# A nanobody interface with papillomavirus protein E6

The target was protein E6 from Papillomaviridae: MLGAPPNGTMAQPTTIQEWCRRLGIPEEDILLPCTFCGRFMSEQDRKDFDSKTLQLQWKHGNAHGCCGRCARAAARHERRHYYQGSLTGQELLTVYGAGVLTLPIRCPLCLRKLGTTEILSAIGGGRYFDLVRGRWKARCRFCLKADNDWERGDT

The starting nanobody, numbered sequentially along its chain, was: QVQLVESGGGLVQPGGSLRLSCAASGFTSDINTMGWYRQAPGKQRELVARFIRGKYAMYADSVKGRFTISGDNAKNTVYLQMNSLKPEDTAVYYCNANGLTDPNPFNPDDYWGQGTQVTVSS

Predicted complex (target, then binder):
Amino acid sequence: MLGAPPNGTMAQPTTIQEWCRRLGIPEEDILLPCTFCGRFMSEQDRKDFDSKTLQLQWKHGNAHGCCGRCARAAARHERRHYYQGSLTGQELLTVYGAGVLTLPIRCPLCLRKLGTTEILSAIGGGRYFDLVRGRWKARCRFCLKADNDWERGDT
Amino acid sequence: QVQLVESGGGLVQPGGSLRLSCAASGFTSDINTMGWYRQAPGKQRELVARFIRGKYAMYADSVKGRFTISGDNAKNTVYLQMNSLKPEDTAVYYCNANGLTDPNPFNPDDYWGQGTQVTVSS
């Protein structure tokens, strides 16, 4: 019969899109549990997961994602318990130089990874960057409209 | 395997000095921050000082002017010089480090030492 399958030599996929492509099934047919609550992720949760650049967790050969509700709860918990201080965009530029534009920065509300344009916008807009568990946070373009504490606290 | 090893704790009289060190090993990527936290019995752990990319130091208000963080980024080592020590500084001091990578946010890559006791007693 056949020899070793090619999938045994490939890294496990990190996105839902790639995983579905390898399985040969439509994304609407995938059943993906949330790693926190165990419930299957909705279609919107699955789309948001990949667009946020979140990565599948593989436990004993089984994939797990994170639903939107649990992602927001995890983000809030992390910030509440592990906040380490803030820098202005100018201070961040002083520390990292041009490297600031490739720095991994995630939204403190939804965990979305910021793109370069979002980082530039946050710096130009005078927003603070929070250090949480040694990683930088700044609101993504979708969470700037949140009605909670959009007061930036900068003066 | 990532390890943080603290040293330099001990017993000292008020007004005295101690120098803590923390050496990190086993990181596969650049370290973004290293720093010191402390926890006194019955109290919450609190930030003491943090060194960001070996360039930017931040301090808790209670230690400004008395404590100085420094480091050697090439050796992945951070130091805390503690001067003018007070009984209120008595605590277990923990080294903390975080990498520069973008880990899966559900698998945090914050690392902690086992702690070193600092006791300031008259």

All structures and effects on binding came from computation, and none was measured in the laboratory.

## The CDR3 loop

In the first round, the substitution P105→V in the binder's CDR3 left computed binding about level with that of the starting design, which remained the reference, the best design so far. Proline had rested against target L54 and L111, whereas valine touched L54 and R106, and binder N98 no longer lay against target R133. One small nonpolar side chain apparently stood in for another.

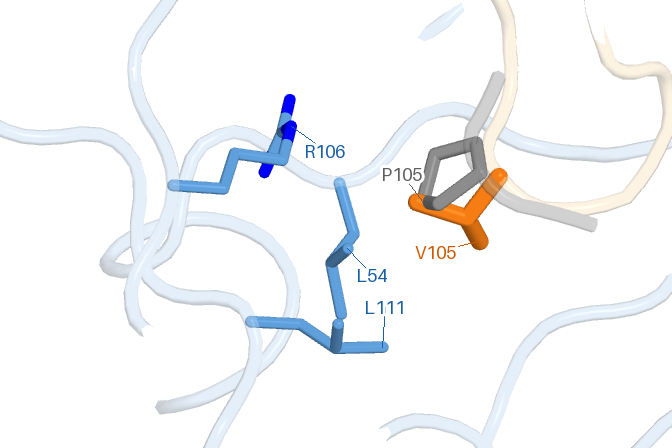
P105→V beside target L54, R106 and L111, with the old side chain in gray, the new one in orange and target residues in blue. Only one of the repeated predictions is pictured each time, with dashes for its possible hydrogen bonds; the text counts only contacts that most of the models share.

Computed binding went down with N98→D, also in CDR3. The asparagine had lain against target R133 and G134 and hydrogen-bonded to the R133 backbone. Aspartate instead formed a salt bridge with target R135, while binder D110 lost its bridge to R133 and contacts loosened at binder T33 and K55. The new charge pair seemingly did not repay this rearrangement.

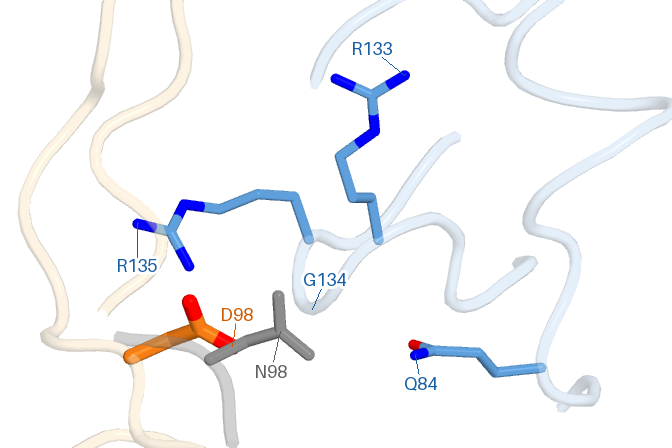
N98→D with target Q84, R133, G134 and R135.

Round 3 combined N107→G and D110→S in CDR3, and computed binding dropped sharply. N107 had only grazed target Q57, and D110 had paired with target R133. The variant could not be placed reliably on E6, so its contacts were unknown. Glycine may have made the loop too flexible, but the two substitutions were not separated.

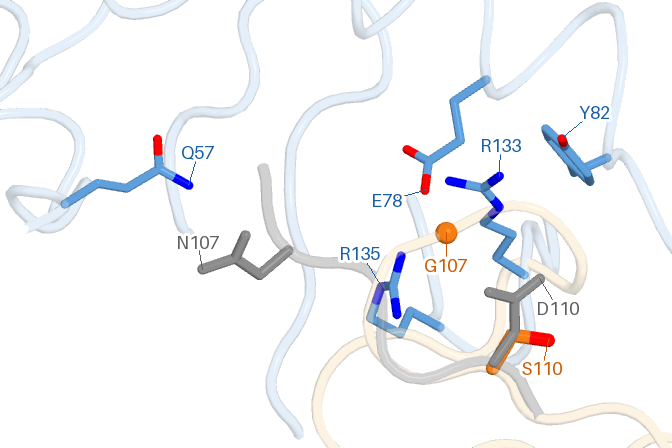
N107→G and D110→S, overlaid on the reference pose, with target Q57, E78, Y82, R133 and R135.

The CDR3 substitution D102→Y lowered computed binding. Aspartate had sat against target P104 and formed salt bridges with R106 and K113, whereas tyrosine merely brushed target Q55 and R135. This basic patch probably needed a negative partner, which a bulky neutral ring could not supply.

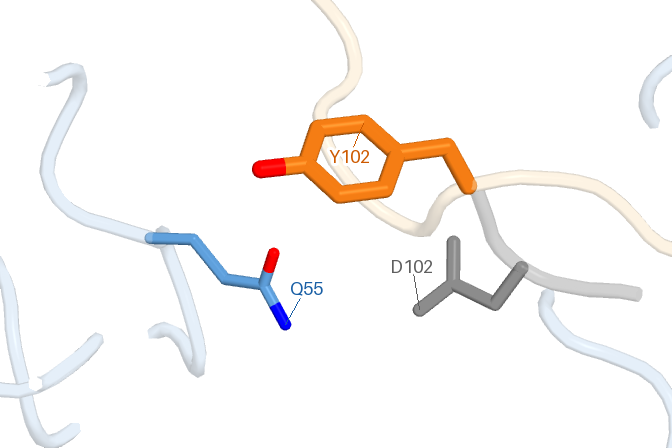
D102→Y near target Q55, with the earlier binder overlaid on the new pose.

## CDR1, CDR2 and the tip of CDR3

When I52→F and K55→D were made together in CDR2, computed binding went down. Phenylalanine kept the isoleucine's contacts with target L131 and W136 and added V95. Aspartate, however, held no stable contact, where lysine had leaned on V95 and hydrogen-bonded to its backbone. Binder T33, R53 and N98 also lost packing. Either crowding by the ring or removal of the long lysine could have been responsible.

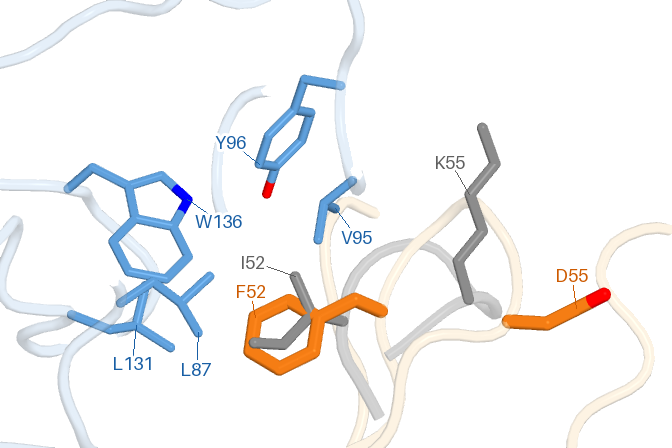
I52→F and K55→D among target L87, V95, Y96, L131 and W136.

Round 6 introduced P105→L and N107→S in CDR3, with little effect on computed binding. Leucine retained target L54 and L111 and reached F36 and C66, while serine gave up a marginal contact with Q57. Binder F106 lost C66, however, and N98 and D110 lost contacts with target R133. The leucine may have partly taken over a hydrophobic surface that its neighbor already covered.

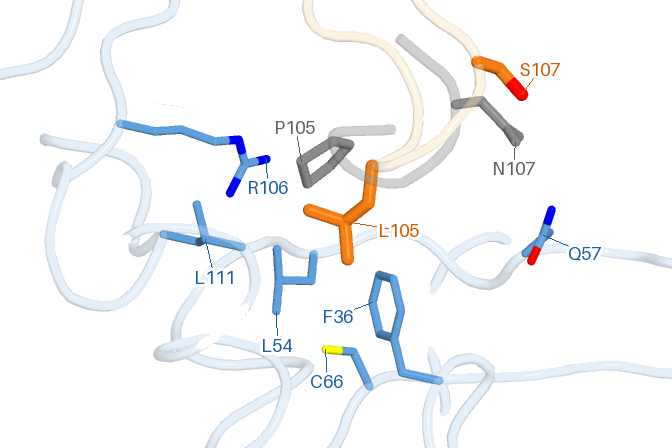
P105→L and N107→S with target F36, L54, Q57, C66 and L111.

Computed binding held steady after the CDR3 pair P103→L and N104→K. Leucine lacked the proline's packing against target R135 and scarcely reached Q55. Position 104, previously just skimming target Q55 and Q57, gained a backbone hydrogen bond to R135, and binder N98 bonded to target Q84. These gains were perhaps offset as binder P105 left target L54 and D110 lost its salt bridge.

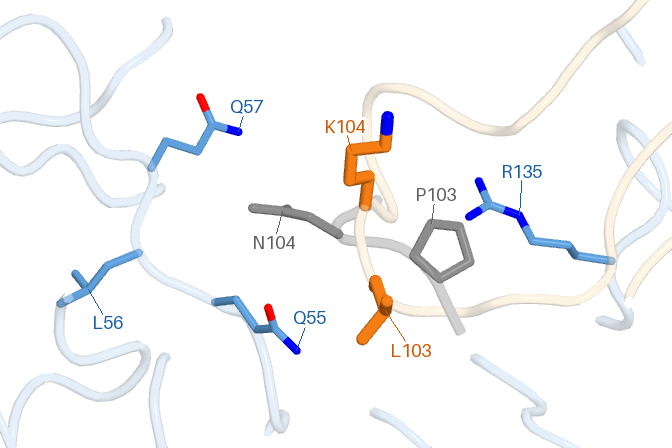
P103→L and N104→K beside target Q55, L56, Q57 and R135.

In round 8, N32→T in CDR1 and I52→R in CDR2 sent computed binding steeply down. N32 had hydrogen-bonded to target Y96 and the G134 backbone, and I52 had nestled against L131 and W136. No dependable model of the new complex emerged. A charge forced against that nonpolar surface was a plausible cause, as was the shorter reach of threonine.

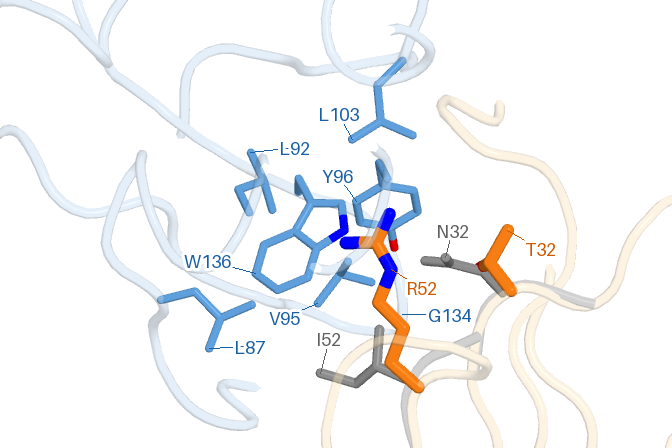
N32→T and I52→R, overlaid on the reference pose, with target L87, V95, Y96, G134 and W136.

The conservative CDR3 substitutions T101→S and D102→E left computed binding essentially unchanged. Threonine had hardly touched target P104, and serine made a backbone hydrogen bond to R135. Glutamate kept the contact with P104 and the salt bridge to R106, though not that to K113, and the binder's D110 bridge also lapsed. Set beside the tyrosine result, this suggested that charge mattered more than exact length at position 102.

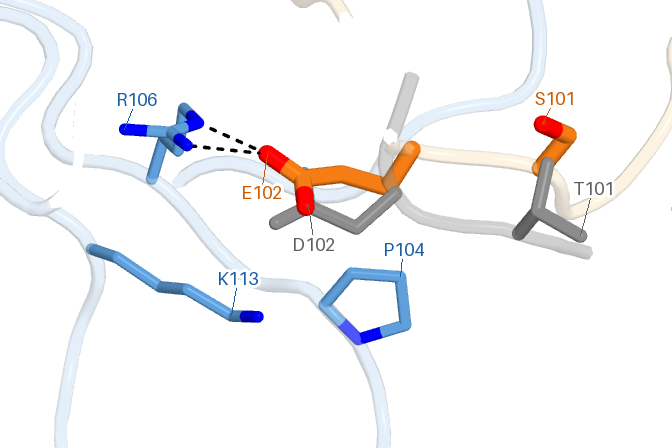
T101→S and D102→E with target P104, R106 and K113.

With Y56→I in CDR2, computed binding stayed about the same. Tyrosine had covered target L87, E91 and V95 and hydrogen-bonded to E91, while isoleucine kept only L87 and V95. Nonpolar contact therefore appeared to be sufficient at this position.

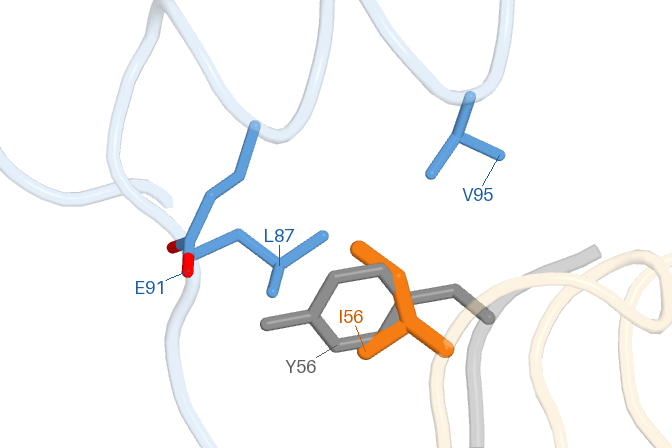
Y56→I against target L87, E91 and V95.

Round 11 paired N96→F with L100→K in CDR3 and produced a large fall in computed binding. The original residues had been only at the edge of contact, N96 with target Q84 and L100 with L103 and P104, and neither replacement engaged E6 steadily. Farther away, binder T33 and I52 lost target L131, and R50 lost Q84. The damage seemed indirect, possibly arising from a change in how the loop was supported.

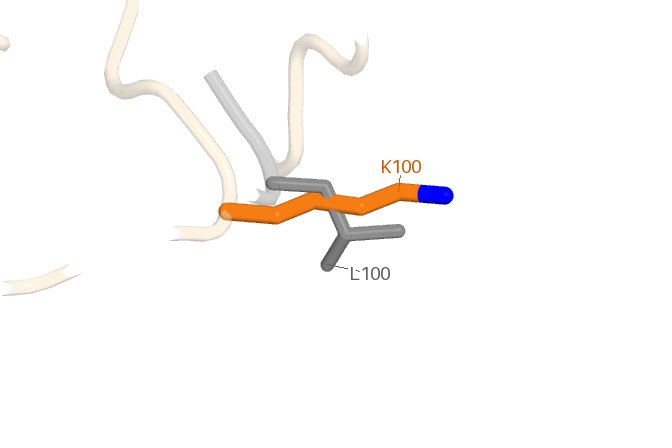
L100→K, with the earlier binder overlaid on the new pose and no target residue near enough to draw.

## The surfaces around target R135, Y96 and Q84

Computed binding went up with P103→K in CDR3, and this variant replaced the starting design as the reference. Lysine gave up the proline's packing on target R135 and only grazed Q55. Around it, binder N104 gained a backbone hydrogen bond to R135 and P108 settled against the same arginine, although the D110 salt bridge was lost. The benefit probably came from a resettling of the loop more than from any contact of the lysine.

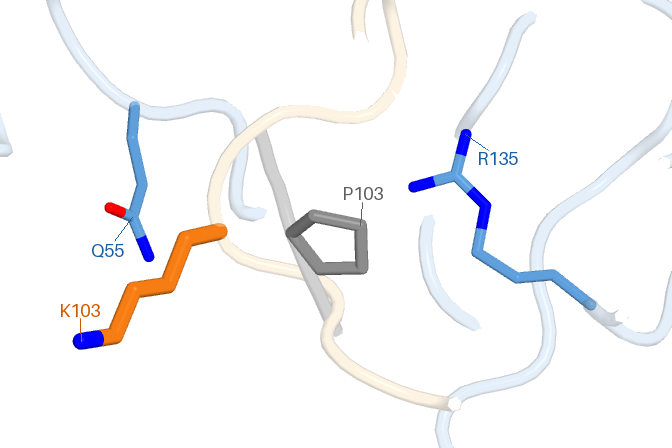
P103→K near target Q55 and R135.

On this background, R53→F in CDR2 with G99→N in CDR3 brought computed binding down. Arginine had stretched along target V95 and Y96, but phenylalanine found no lasting partner. Position 99 remained barely in reach of target G134 and R135, while binder N104 and P105 lost their backbone hydrogen bonds to R135. Lost CDR2 packing or a loop strained by the removal of glycine could each have contributed.

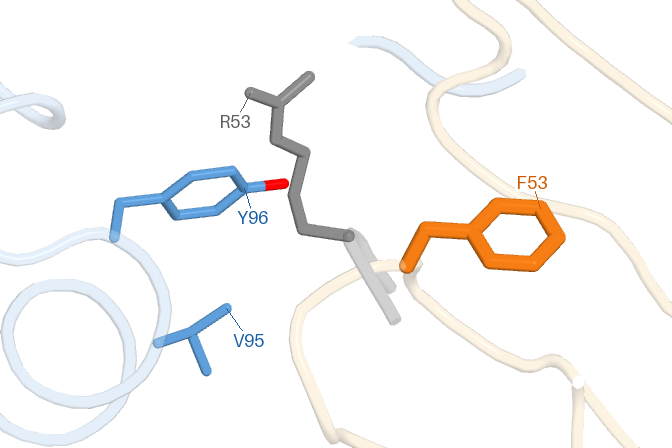
R53→F beside target V95 and Y96.

Round 14 tested M58→L in CDR2 and N98→Q in CDR3, and computed binding scarcely moved. Leucine lost the methionine's contact with target G85 and just brushed Q84. Glutamine preserved the packing against target R133 and G134 and hydrogen-bonded to Q84 and the G134 backbone, and the binder's D110 bridge returned. The added polar contacts brought no net gain in this pairing, and neither substitution was kept.

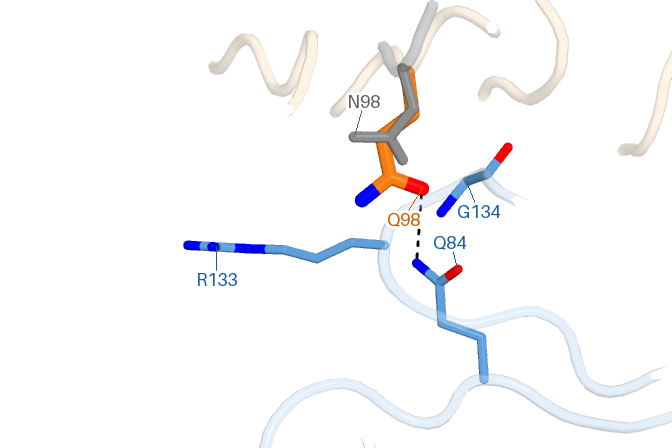
N98→Q with target Q84, R133 and G134.

## The CDR3 tip beside target Q55 and L54

Exchanging the CDR3 lysine through K103→H made no appreciable difference to computed binding, so K103 stayed. Both side chains made only glancing contact with target Q55, which suggested that a full positive charge was unnecessary. Removing proline was not a guaranteed benefit either, since leucine here had brought no gain when accompanied by N104→K.

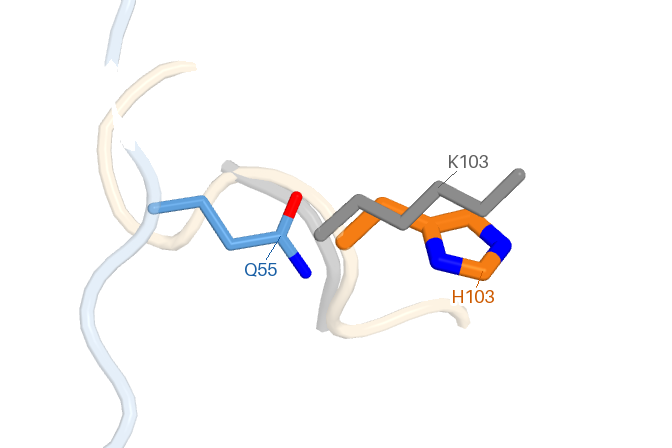
K103→H next to target Q55.

The CDR3 substitution P105→A raised computed binding and was carried into the reference. Alanine kept the proline's backbone hydrogen bond to target R135, added one to Q55 and touched R106. Binder D102 also bonded to Q55 through its backbone, and binder R50 to the backbone of target Q84. Unlike proline, alanine has a free backbone amide and no constraining ring, which may have let the loop fit more closely.

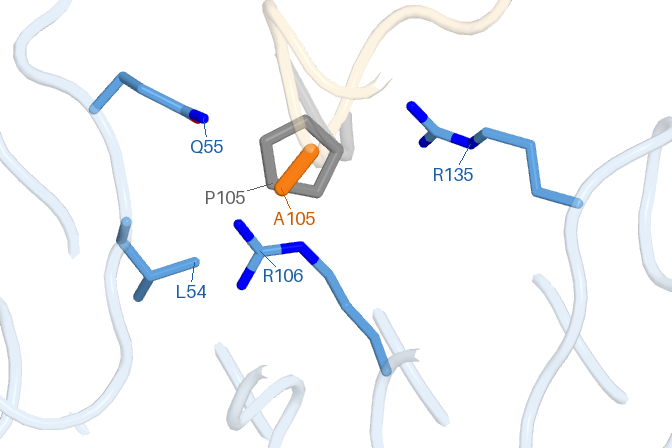
P105→A with target L54, Q55, R106 and R135.

In round 17, T101→N and A105→V in CDR3 moved computed binding up, and both were retained. Position 101 kept its backbone hydrogen bond to target R135. Valine also held its bond to R135 and extended the packing from R106 to L54 and L111, while the bonds from binder positions 102 and 105 to target Q55 disappeared. Better nonpolar coverage was a likely explanation, but valine was not isolated here and had been neutral in the starting design.

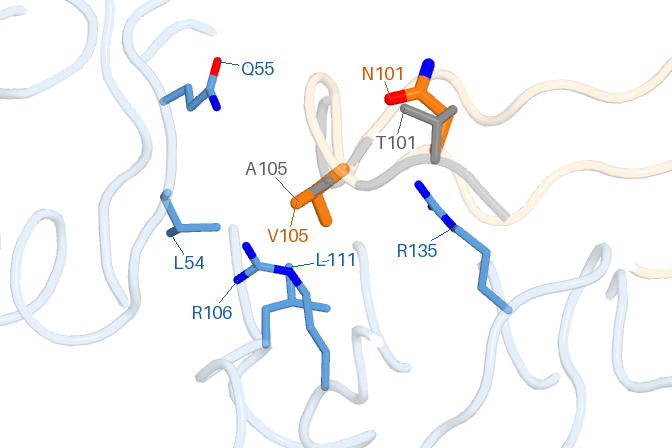
T101→N and A105→V among target L54, Q55, R106, L111 and R135.

## The interface as a whole

The best design carried T101→N, P103→K and P105→V. Its computed binding was far above that of the start, and its interface was predicted with confidence.

Its sequence was: QVQLVESGGGLVQPGGSLRLSCAASGFTSDINTMGWYRQAPGKQRELVARFIRGKYAMYADSVKGRFTISGDNAKNTVYLQMNSLKPEDTAVYYCNANGLNDKNVFNPDDYWGQGTQVTVSS

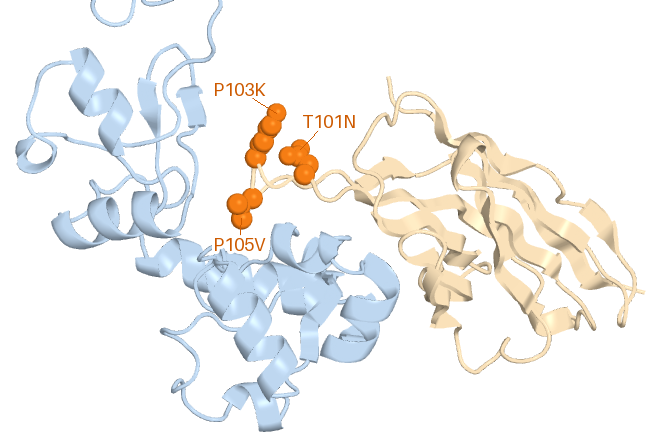
The final complex, with E6 in pale blue, the nanobody in pale orange and the side chains that differ from the start as orange spheres.

The predictions favored a CDR3 whose backbone hydrogen-bonded to target R135 at binder positions 101, 104 and 105. They preferred an acidic residue at 102, facing target R106 and K113, and lysine or histidine over proline at 103. With K103 present, a small nonpolar side chain suited 105, the best result coming from valine alongside N101. Binder F106, which was never varied, covered target F36, C66, A74 and L111, and a neutral amide at 98 suited the surface at target R133 and G134.

Outside CDR3, the favored designs retained the hydrogen bonds of binder N32, the aliphatic I52 against target L131 and W136, and the long side chains of R53 and K55 over target V95. Either tyrosine or isoleucine served at 56. The salt bridge from binder D110 appeared dispensable.

The predictions disfavored aspartate at 98 and tyrosine at 102. They also argued against I52→F with K55→D and R53→F with G99→N, and most strongly against N107→G with D110→S, N32→T with I52→R, and N96→F with L100→K, although no member of these pairs could be blamed alone. Even binder residues that hardly touched E6 were therefore not always safe to replace in the models.